The starting design was a 120-residue nanobody (VHH) modelled against a DUF6233 domain-containing protein from Streptomyces. No experiments were involved: all structures and binding effects are computational predictions.

Target sequence: MLEIHAQEQARRERARAEMAFKIQPQRSSSTALLHRGGCSTYPDQVGLISREGAMVALAEPGIEPCEVCRPQTGLLG

Starting nanobody: EVQLVESGGGLVQPGGSLTLSCAASGSISSFSIMAWYRQAPGKKRELVAGITNKDITFYMDSVKGRFTISRDNAKNSVYLQMNSLRAEDTAVYYCAAIDISYSGDKRFYWGQGTLVTVSS

Residues are numbered sequentially along each chain, without an antibody scheme. The binder sat against a largely hydrophobic target helix, with Leu47, Phe58, Ile98 and Phe108 gathered around target Ala59 and Tyr37 hydrogen-bonded to that alanine's backbone. Binder Ile33, Thr52 and Ile100 between them covered target Met55, Leu58, Gln72 and Leu76. In CDR3, the Gly104 backbone bonded to target Glu64, while Arg107 formed a salt bridge with the same glutamate and bonded to the target backbone at Glu60 and Ile63.

## Mutant 1: S32I

Ser32, in CDR1, only grazed target Leu76. With S32I in place, the binder was predicted to bind about as well as the start, which remained the baseline. Ile32 packed against target Leu76, but binder Ile100 lost its contact there, so the edit may simply have traded one hydrophobic contact for another.

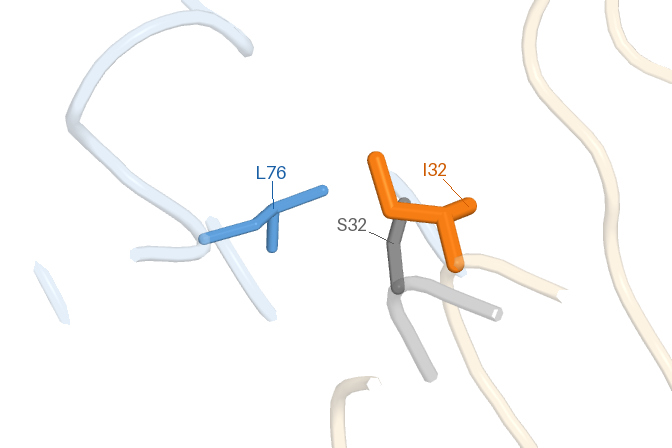
S32I beside target Leu76, with the old side chain in gray, the new one in orange and the target in blue. Throughout, dashed lines are the polar contacts of just the one model drawn; some don't hold up in repeat predictions, and the text doesn't count them.

## Mutant 2: S30G and T57P

Neither Ser30 in CDR1 nor Thr57 in CDR2 touched the target consistently. The predicted outcome was essentially no change in affinity, and the pair was set aside. The new residues made no lasting contact either, which probably explains the tolerance.

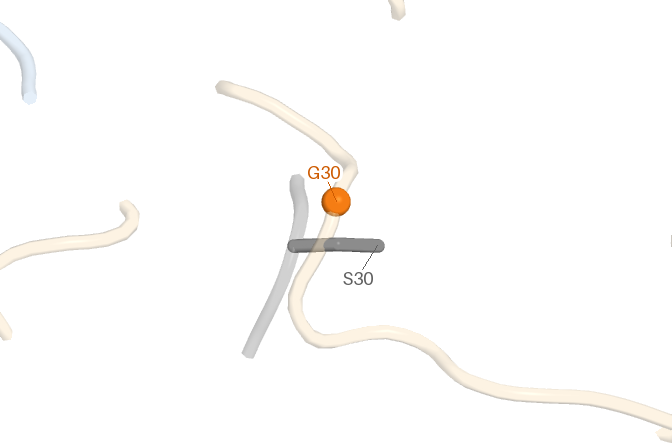
S30G, with no target residue near enough to draw.

## Mutant 3: T57P and G104K

This mutant paired the edit at Thr57, which had no regular partner, with one at Gly104, whose backbone bonded to target Glu64. It was predicted to gain affinity and became the baseline. Pro57 stayed off the target, and Lys104 lay against target Glu67. Binder Arg107 lost its bonds to the target backbone, while Lys106 gained one at target Leu58. Rearranged contacts may have helped, but neither edit could be credited alone.

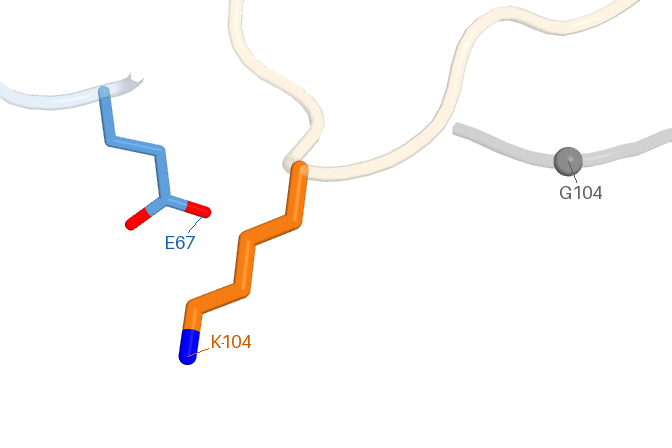
G104K near target Glu67, with the old binder laid onto the new pose.

## Mutant 4: K54L

Lys54, in CDR2, rested against the target's last residue, Gly77. With K54L in place, the binder was expected to bind better, and the edit joined the baseline. Leu54 touched both target Leu76 and Gly77. Binder Asn53 gained a hydrogen bond to the Gly77 backbone, and Thr52 regained target Met55. A branched, uncharged side chain probably suited this hydrophobic tail.

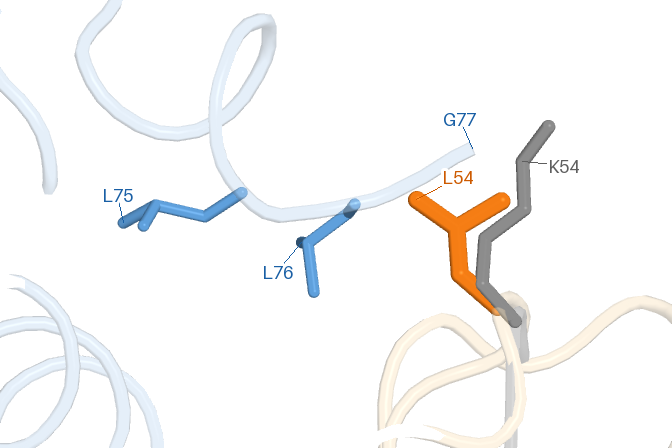
K54L beside target Leu75, Leu76 and Gly77.

## Mutant 5: F58N and Y102W

Phe58, in CDR2, covered target Met55, Val56 and Ala59, and Tyr102, in CDR3, leaned on target Arg70. The predicted outcome was a large loss of affinity, and both edits were dropped. The complex could not be modelled reliably. A small polar amide would be a poor cover for a hydrophobic helix face, although the bulkier tryptophan may also have contributed.

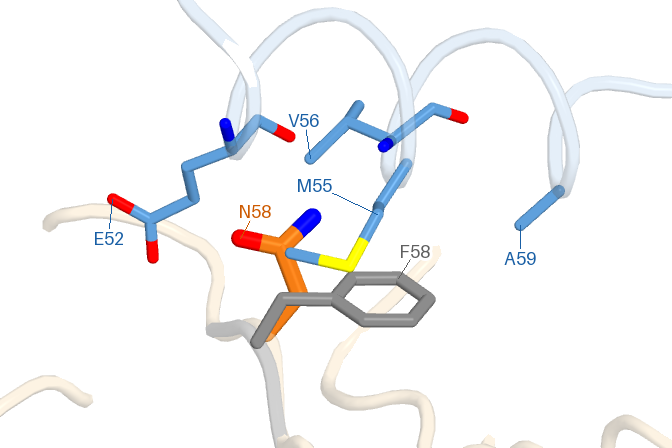
F58N laid onto the earlier design's pose, with target Glu52, Met55, Val56 and Ala59.

## Mutant 6: N53V and F58M

In CDR2, Asn53 bonded to the backbone of target Gly77, and Phe58 lay across the target helix. The variant was predicted to lose much of its affinity and was discarded. No dependable binding mode emerged. Valine cannot make a side-chain hydrogen bond and methionine lacks a flat ring, so either edit or both could have been responsible.

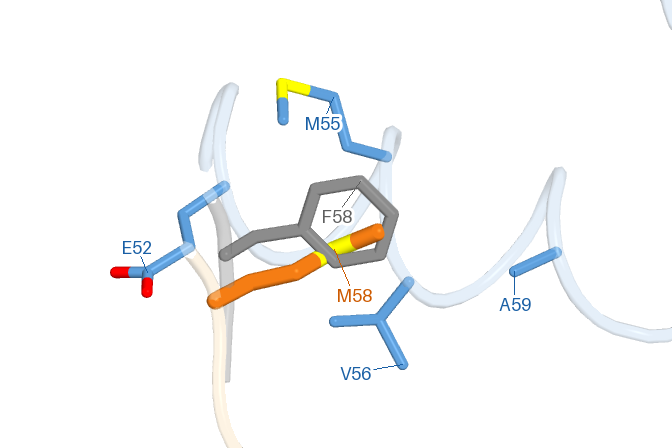
F58M with target Glu52, Met55, Val56 and Ala59.

## Mutant 7: L54K and D105T

Leu54 touched target Leu76 and Gly77, while Asp105, in CDR3, sat against the similarly charged target Glu64. With both edits in place, modelled binding was about the same, and the baseline stood. Both new residues kept those partners. Relief of charge repulsion may have offset the loss of leucine, but D105T was not tested alone.

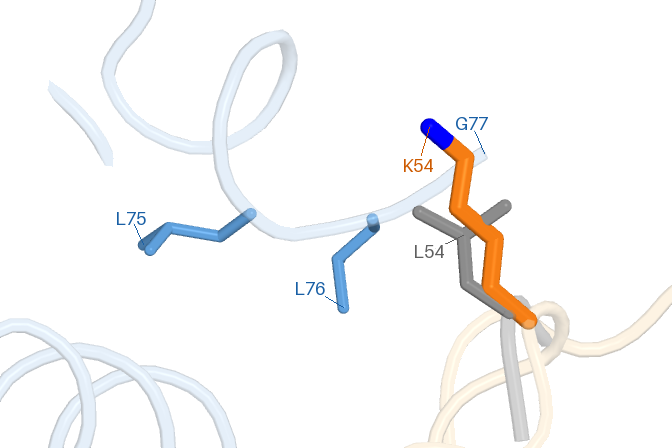
L54K beside target Leu75, Leu76 and Gly77.

## Mutant 8: F31M

Phe31, in CDR1, had no consistent target partner. The computed outcome for F31M was a loss of affinity, so phenylalanine stayed. Met31 had no partner either, and the contacts did not explain the result.

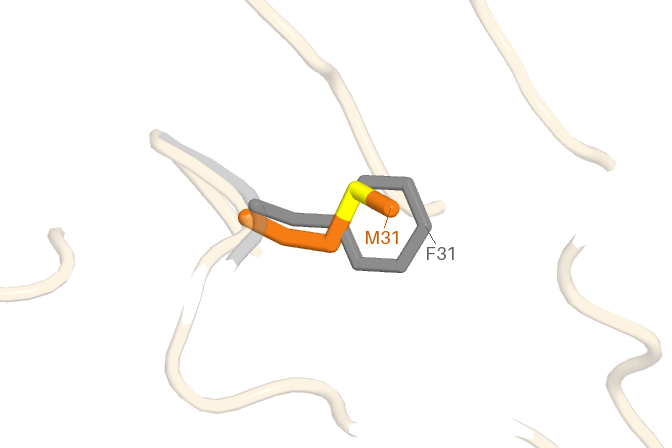
F31M, with no target residue close enough to show.

## Mutant 9: K106N

Lys106, in CDR3, hydrogen-bonded to the target backbone at Leu58, Glu60 and Ile63. It also packed against target Leu58, Glu64 and Pro65, and its own backbone bonded to Glu64. The K106N variant lost predicted affinity heavily and was not kept. Its placement on the target was uncertain. Asparagine was probably too short to reach the carbonyls that lysine's charged amine had engaged.

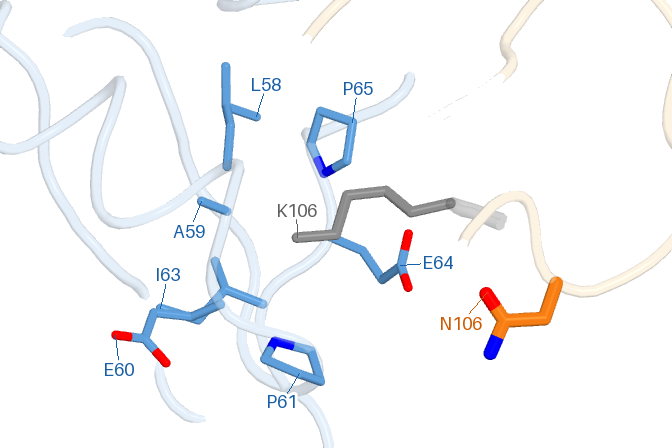
K106N laid onto the earlier design's pose, with target Leu58 to Pro61 and Ile63 to Pro65.

## Mutant 10: L54Y

Leu54 lay against target Leu76 and Gly77. With L54Y in place, the binder was predicted to bind far worse, and leucine was retained. Tyr54 reached the same residues, but binder Asn53 lost its bond to target Gly77 and Thr52 lost target Met55. Both contacts had arrived with leucine, suggesting that the large ring disturbed how CDR2 sat.

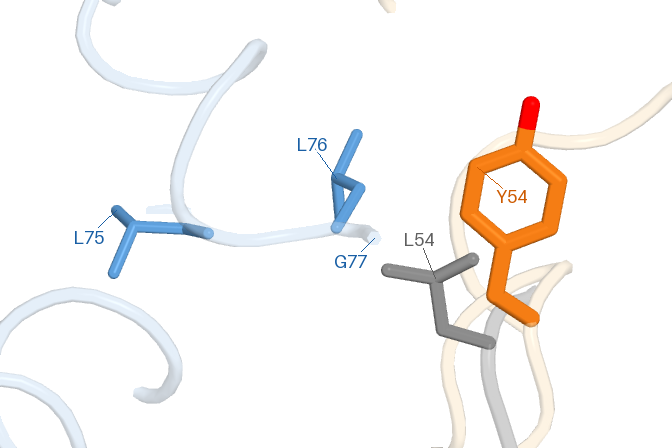
L54Y beside target Leu75, Leu76 and Gly77.

## Mutant 11: N53D

Asn53 touched target Gly77 and bonded to its backbone. The predicted outcome for N53D was no appreciable change in affinity, and the baseline stood. Asp53 preserved both interactions, and binder Phe31 picked up target Leu76. Size and hydrogen bonding seemed to matter more here than neutrality.

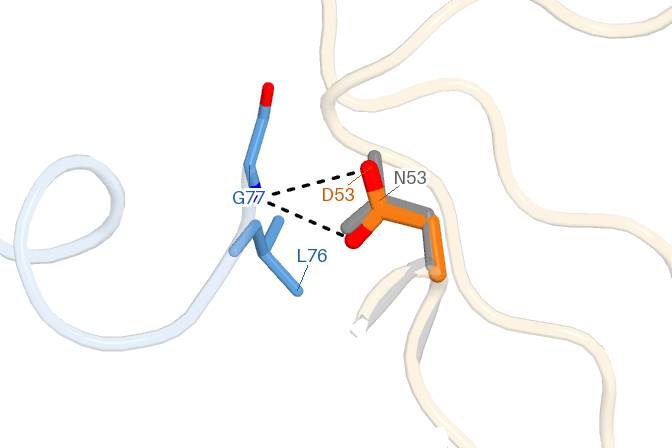
N53D beside target Leu76 and Gly77.

## Mutant 12: F108M

Phe108, in CDR3, spanned target Ala59 and Pro61. The F108M variant was computed to lose affinity and was dropped. Met108 held only the proline, and binder Lys106 lost packing against target Leu58 and Pro65. Despite some new contacts elsewhere, the flexible chain apparently filled this spot less well than the ring.

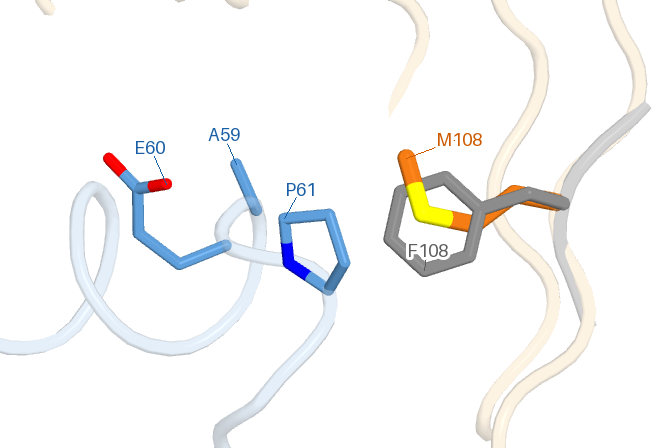
F108M with target Ala59, Glu60 and Pro61.

## Mutant 13: K106T

Lys106 linked the backbones of target Leu58, Glu60 and Ile63. With K106T in place, expected binding was much weaker, and the edit was rejected. No trustworthy pose was found. Threonine can donate a hydrogen bond, but it likely lacked the reach and charge to engage all three sites.

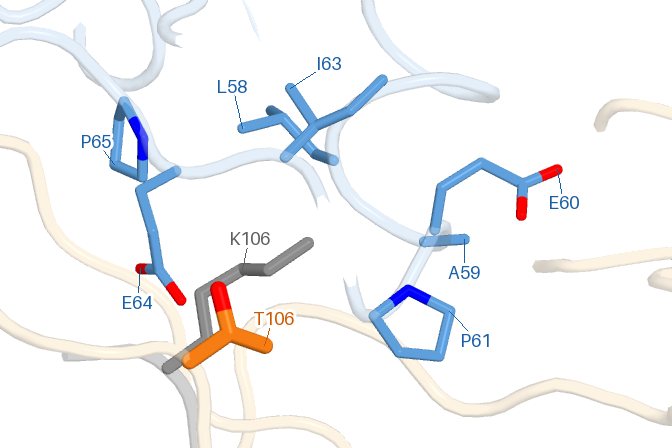
K106T laid onto the earlier design's pose, with target Leu58 to Pro61 and Ile63 to Pro65.

## Mutant 14: Y102V

Tyr102 packed against target Arg70. The predicted outcome for Y102V was a loss of affinity, so tyrosine stayed. Val102 only brushed target Arg70 and Gln72. An aromatic ring offers arginine a broad surface, which valine was probably too small to replace.

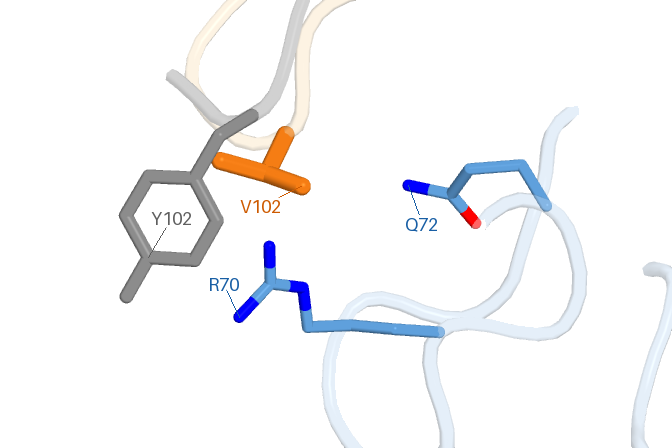
Y102V with target Arg70 and Gln72.

## Mutant 15: N53R

Asn53 held the end of the target chain at Gly77. The N53R variant showed a large predicted drop in affinity and was discarded. It could not be placed with confidence. Given that aspartate was tolerated, arginine may have been too long for this close approach to the backbone.

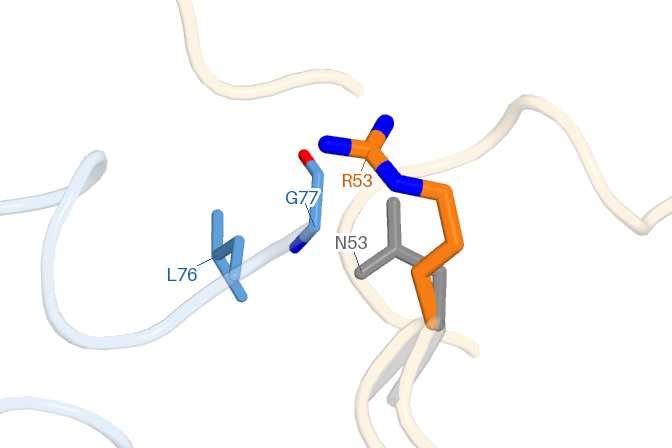
N53R laid onto the earlier design's pose, with target Leu76 and Gly77.

## Mutant 16: K106M

Lys106 combined backbone hydrogen bonds with packing against target Leu58, Glu64 and Pro65. With K106M in place, the binder was predicted to bind far worse, and lysine was kept. The modelled pose was unreliable. Methionine approaches lysine in length but has no amine, so the charged, hydrogen-bonding tip was probably what all three replacements lacked.

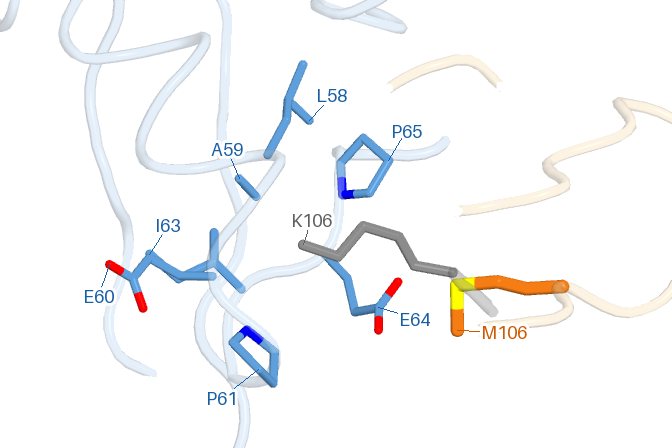
K106M laid onto the earlier design's pose, with target Leu58 to Pro61 and Ile63 to Pro65.

## Mutant 17: K104G

In the baseline, Lys104 no longer had a steady target contact, and this edit restored the starting glycine. The predicted outcome was a gain of affinity, and the mutant became the baseline. Gly104 only skimmed target Glu64, Pro65 and Gln72, but the backbones of binder Ser101 and Tyr102 gained hydrogen bonds to target Gln72. The close approach of like charges between binder Asp105 and target Glu64 also disappeared. Glycine's flexibility may have let CDR3 settle more favorably.

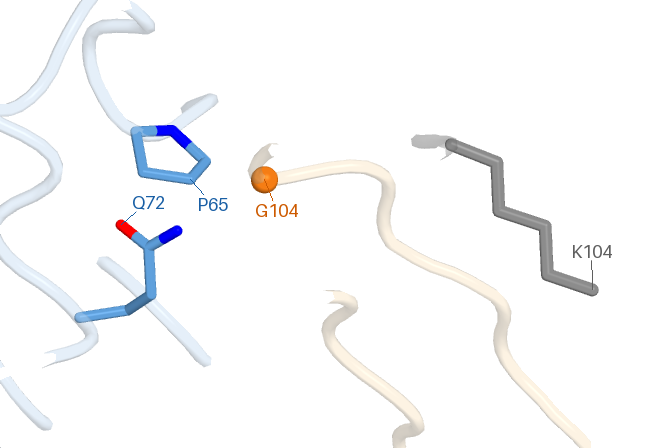
K104G near target Pro65 and Gln72, with the old binder laid onto the new pose.

## Mutant 18: I98F

Ile98, in CDR3, packed against target Ala59. The I98F variant was predicted to lose a great deal of affinity and was dropped. No convincing complex was obtained. The ring was probably too bulky for a space shared with several other binder side chains.

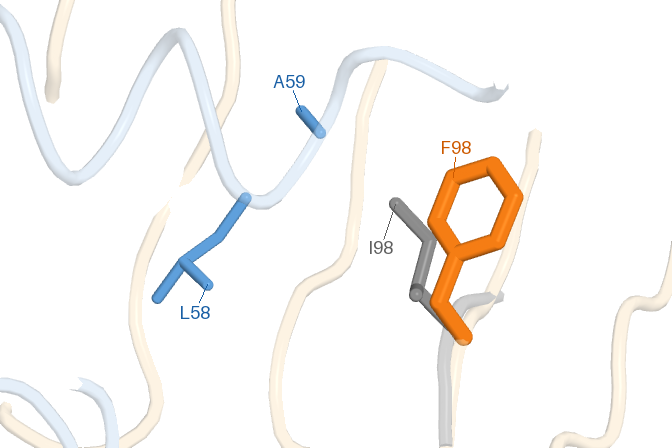
I98F laid onto the earlier design's pose, with target Leu58 and Ala59.

## Mutant 19: I98V

This edit trimmed one carbon from Ile98, which touched target Ala59. With I98V in place, modelled binding was weaker, and isoleucine stayed. Val98 lost the alanine and barely reached target Leu58, although binder Ile33 gained target Ala59 and Leu76. Together with I98F, this suggested a site closely matched to isoleucine's size.

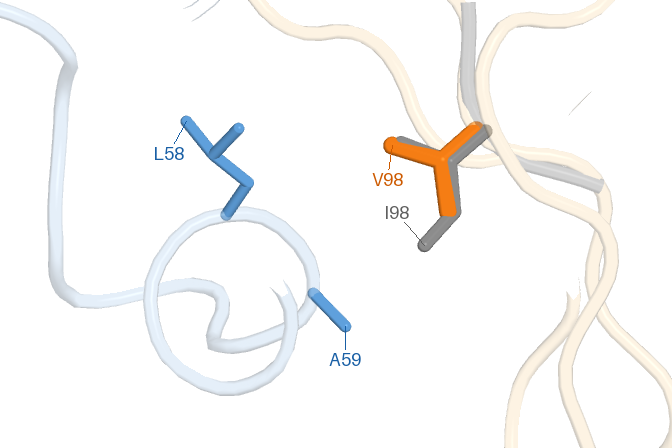
I98V with target Leu58 and Ala59.

## The final design

The best design overall was mutant 17, which carried K54L and T57P relative to the start. It was predicted to bind far better than the starting nanobody, with a confidently modelled interface.

Final sequence: EVQLVESGGGLVQPGGSLTLSCAASGSISSFSIMAWYRQAPGKKRELVAGITNLDIPFYMDSVKGRFTISRDNAKNSVYLQMNSLRAEDTAVYYCAAIDISYSGDKRFYWGQGTLVTVSS

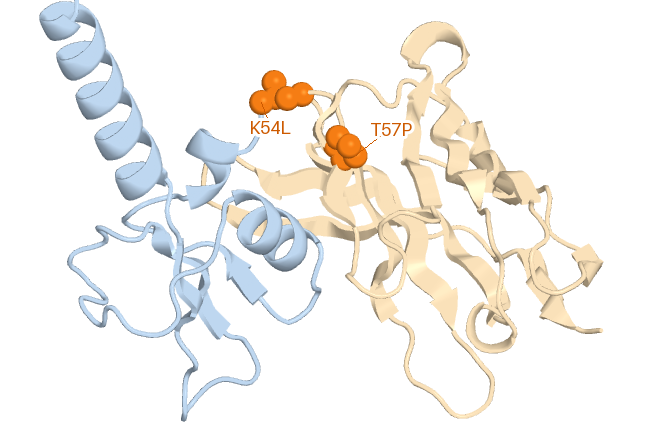
The final complex, with the target in pale blue, the binder in pale orange and the side chains that differ from the start as orange spheres.

## What the predictions favor

The predictions favor close hydrophobic packing around target Met55, Val56, Ala59 and Pro61. On the binder, that means isoleucine at 98, phenylalanine at 108 and probably phenylalanine at 58, which was only changed alongside other edits. The target backbone at Leu58, Glu60 and Ile63 calls for lysine at binder position 106. Target Arg70 and Gln72 are best served by tyrosine at 102 and a flexible glycine at 104. At the target's Leu76 and Gly77 tail, the preference is for leucine at binder position 54 and a short hydrogen-bonding residue, asparagine or aspartate, at 53. Binder Pro57 was carried forward, but its own contribution was never isolated.

The predictions argue against large rings at binder positions 54 and 98, arginine at 53, smaller side chains at 98, 102 and 108, and methionine in place of Phe31. They also consistently disfavor removing the charged amine of Lys106.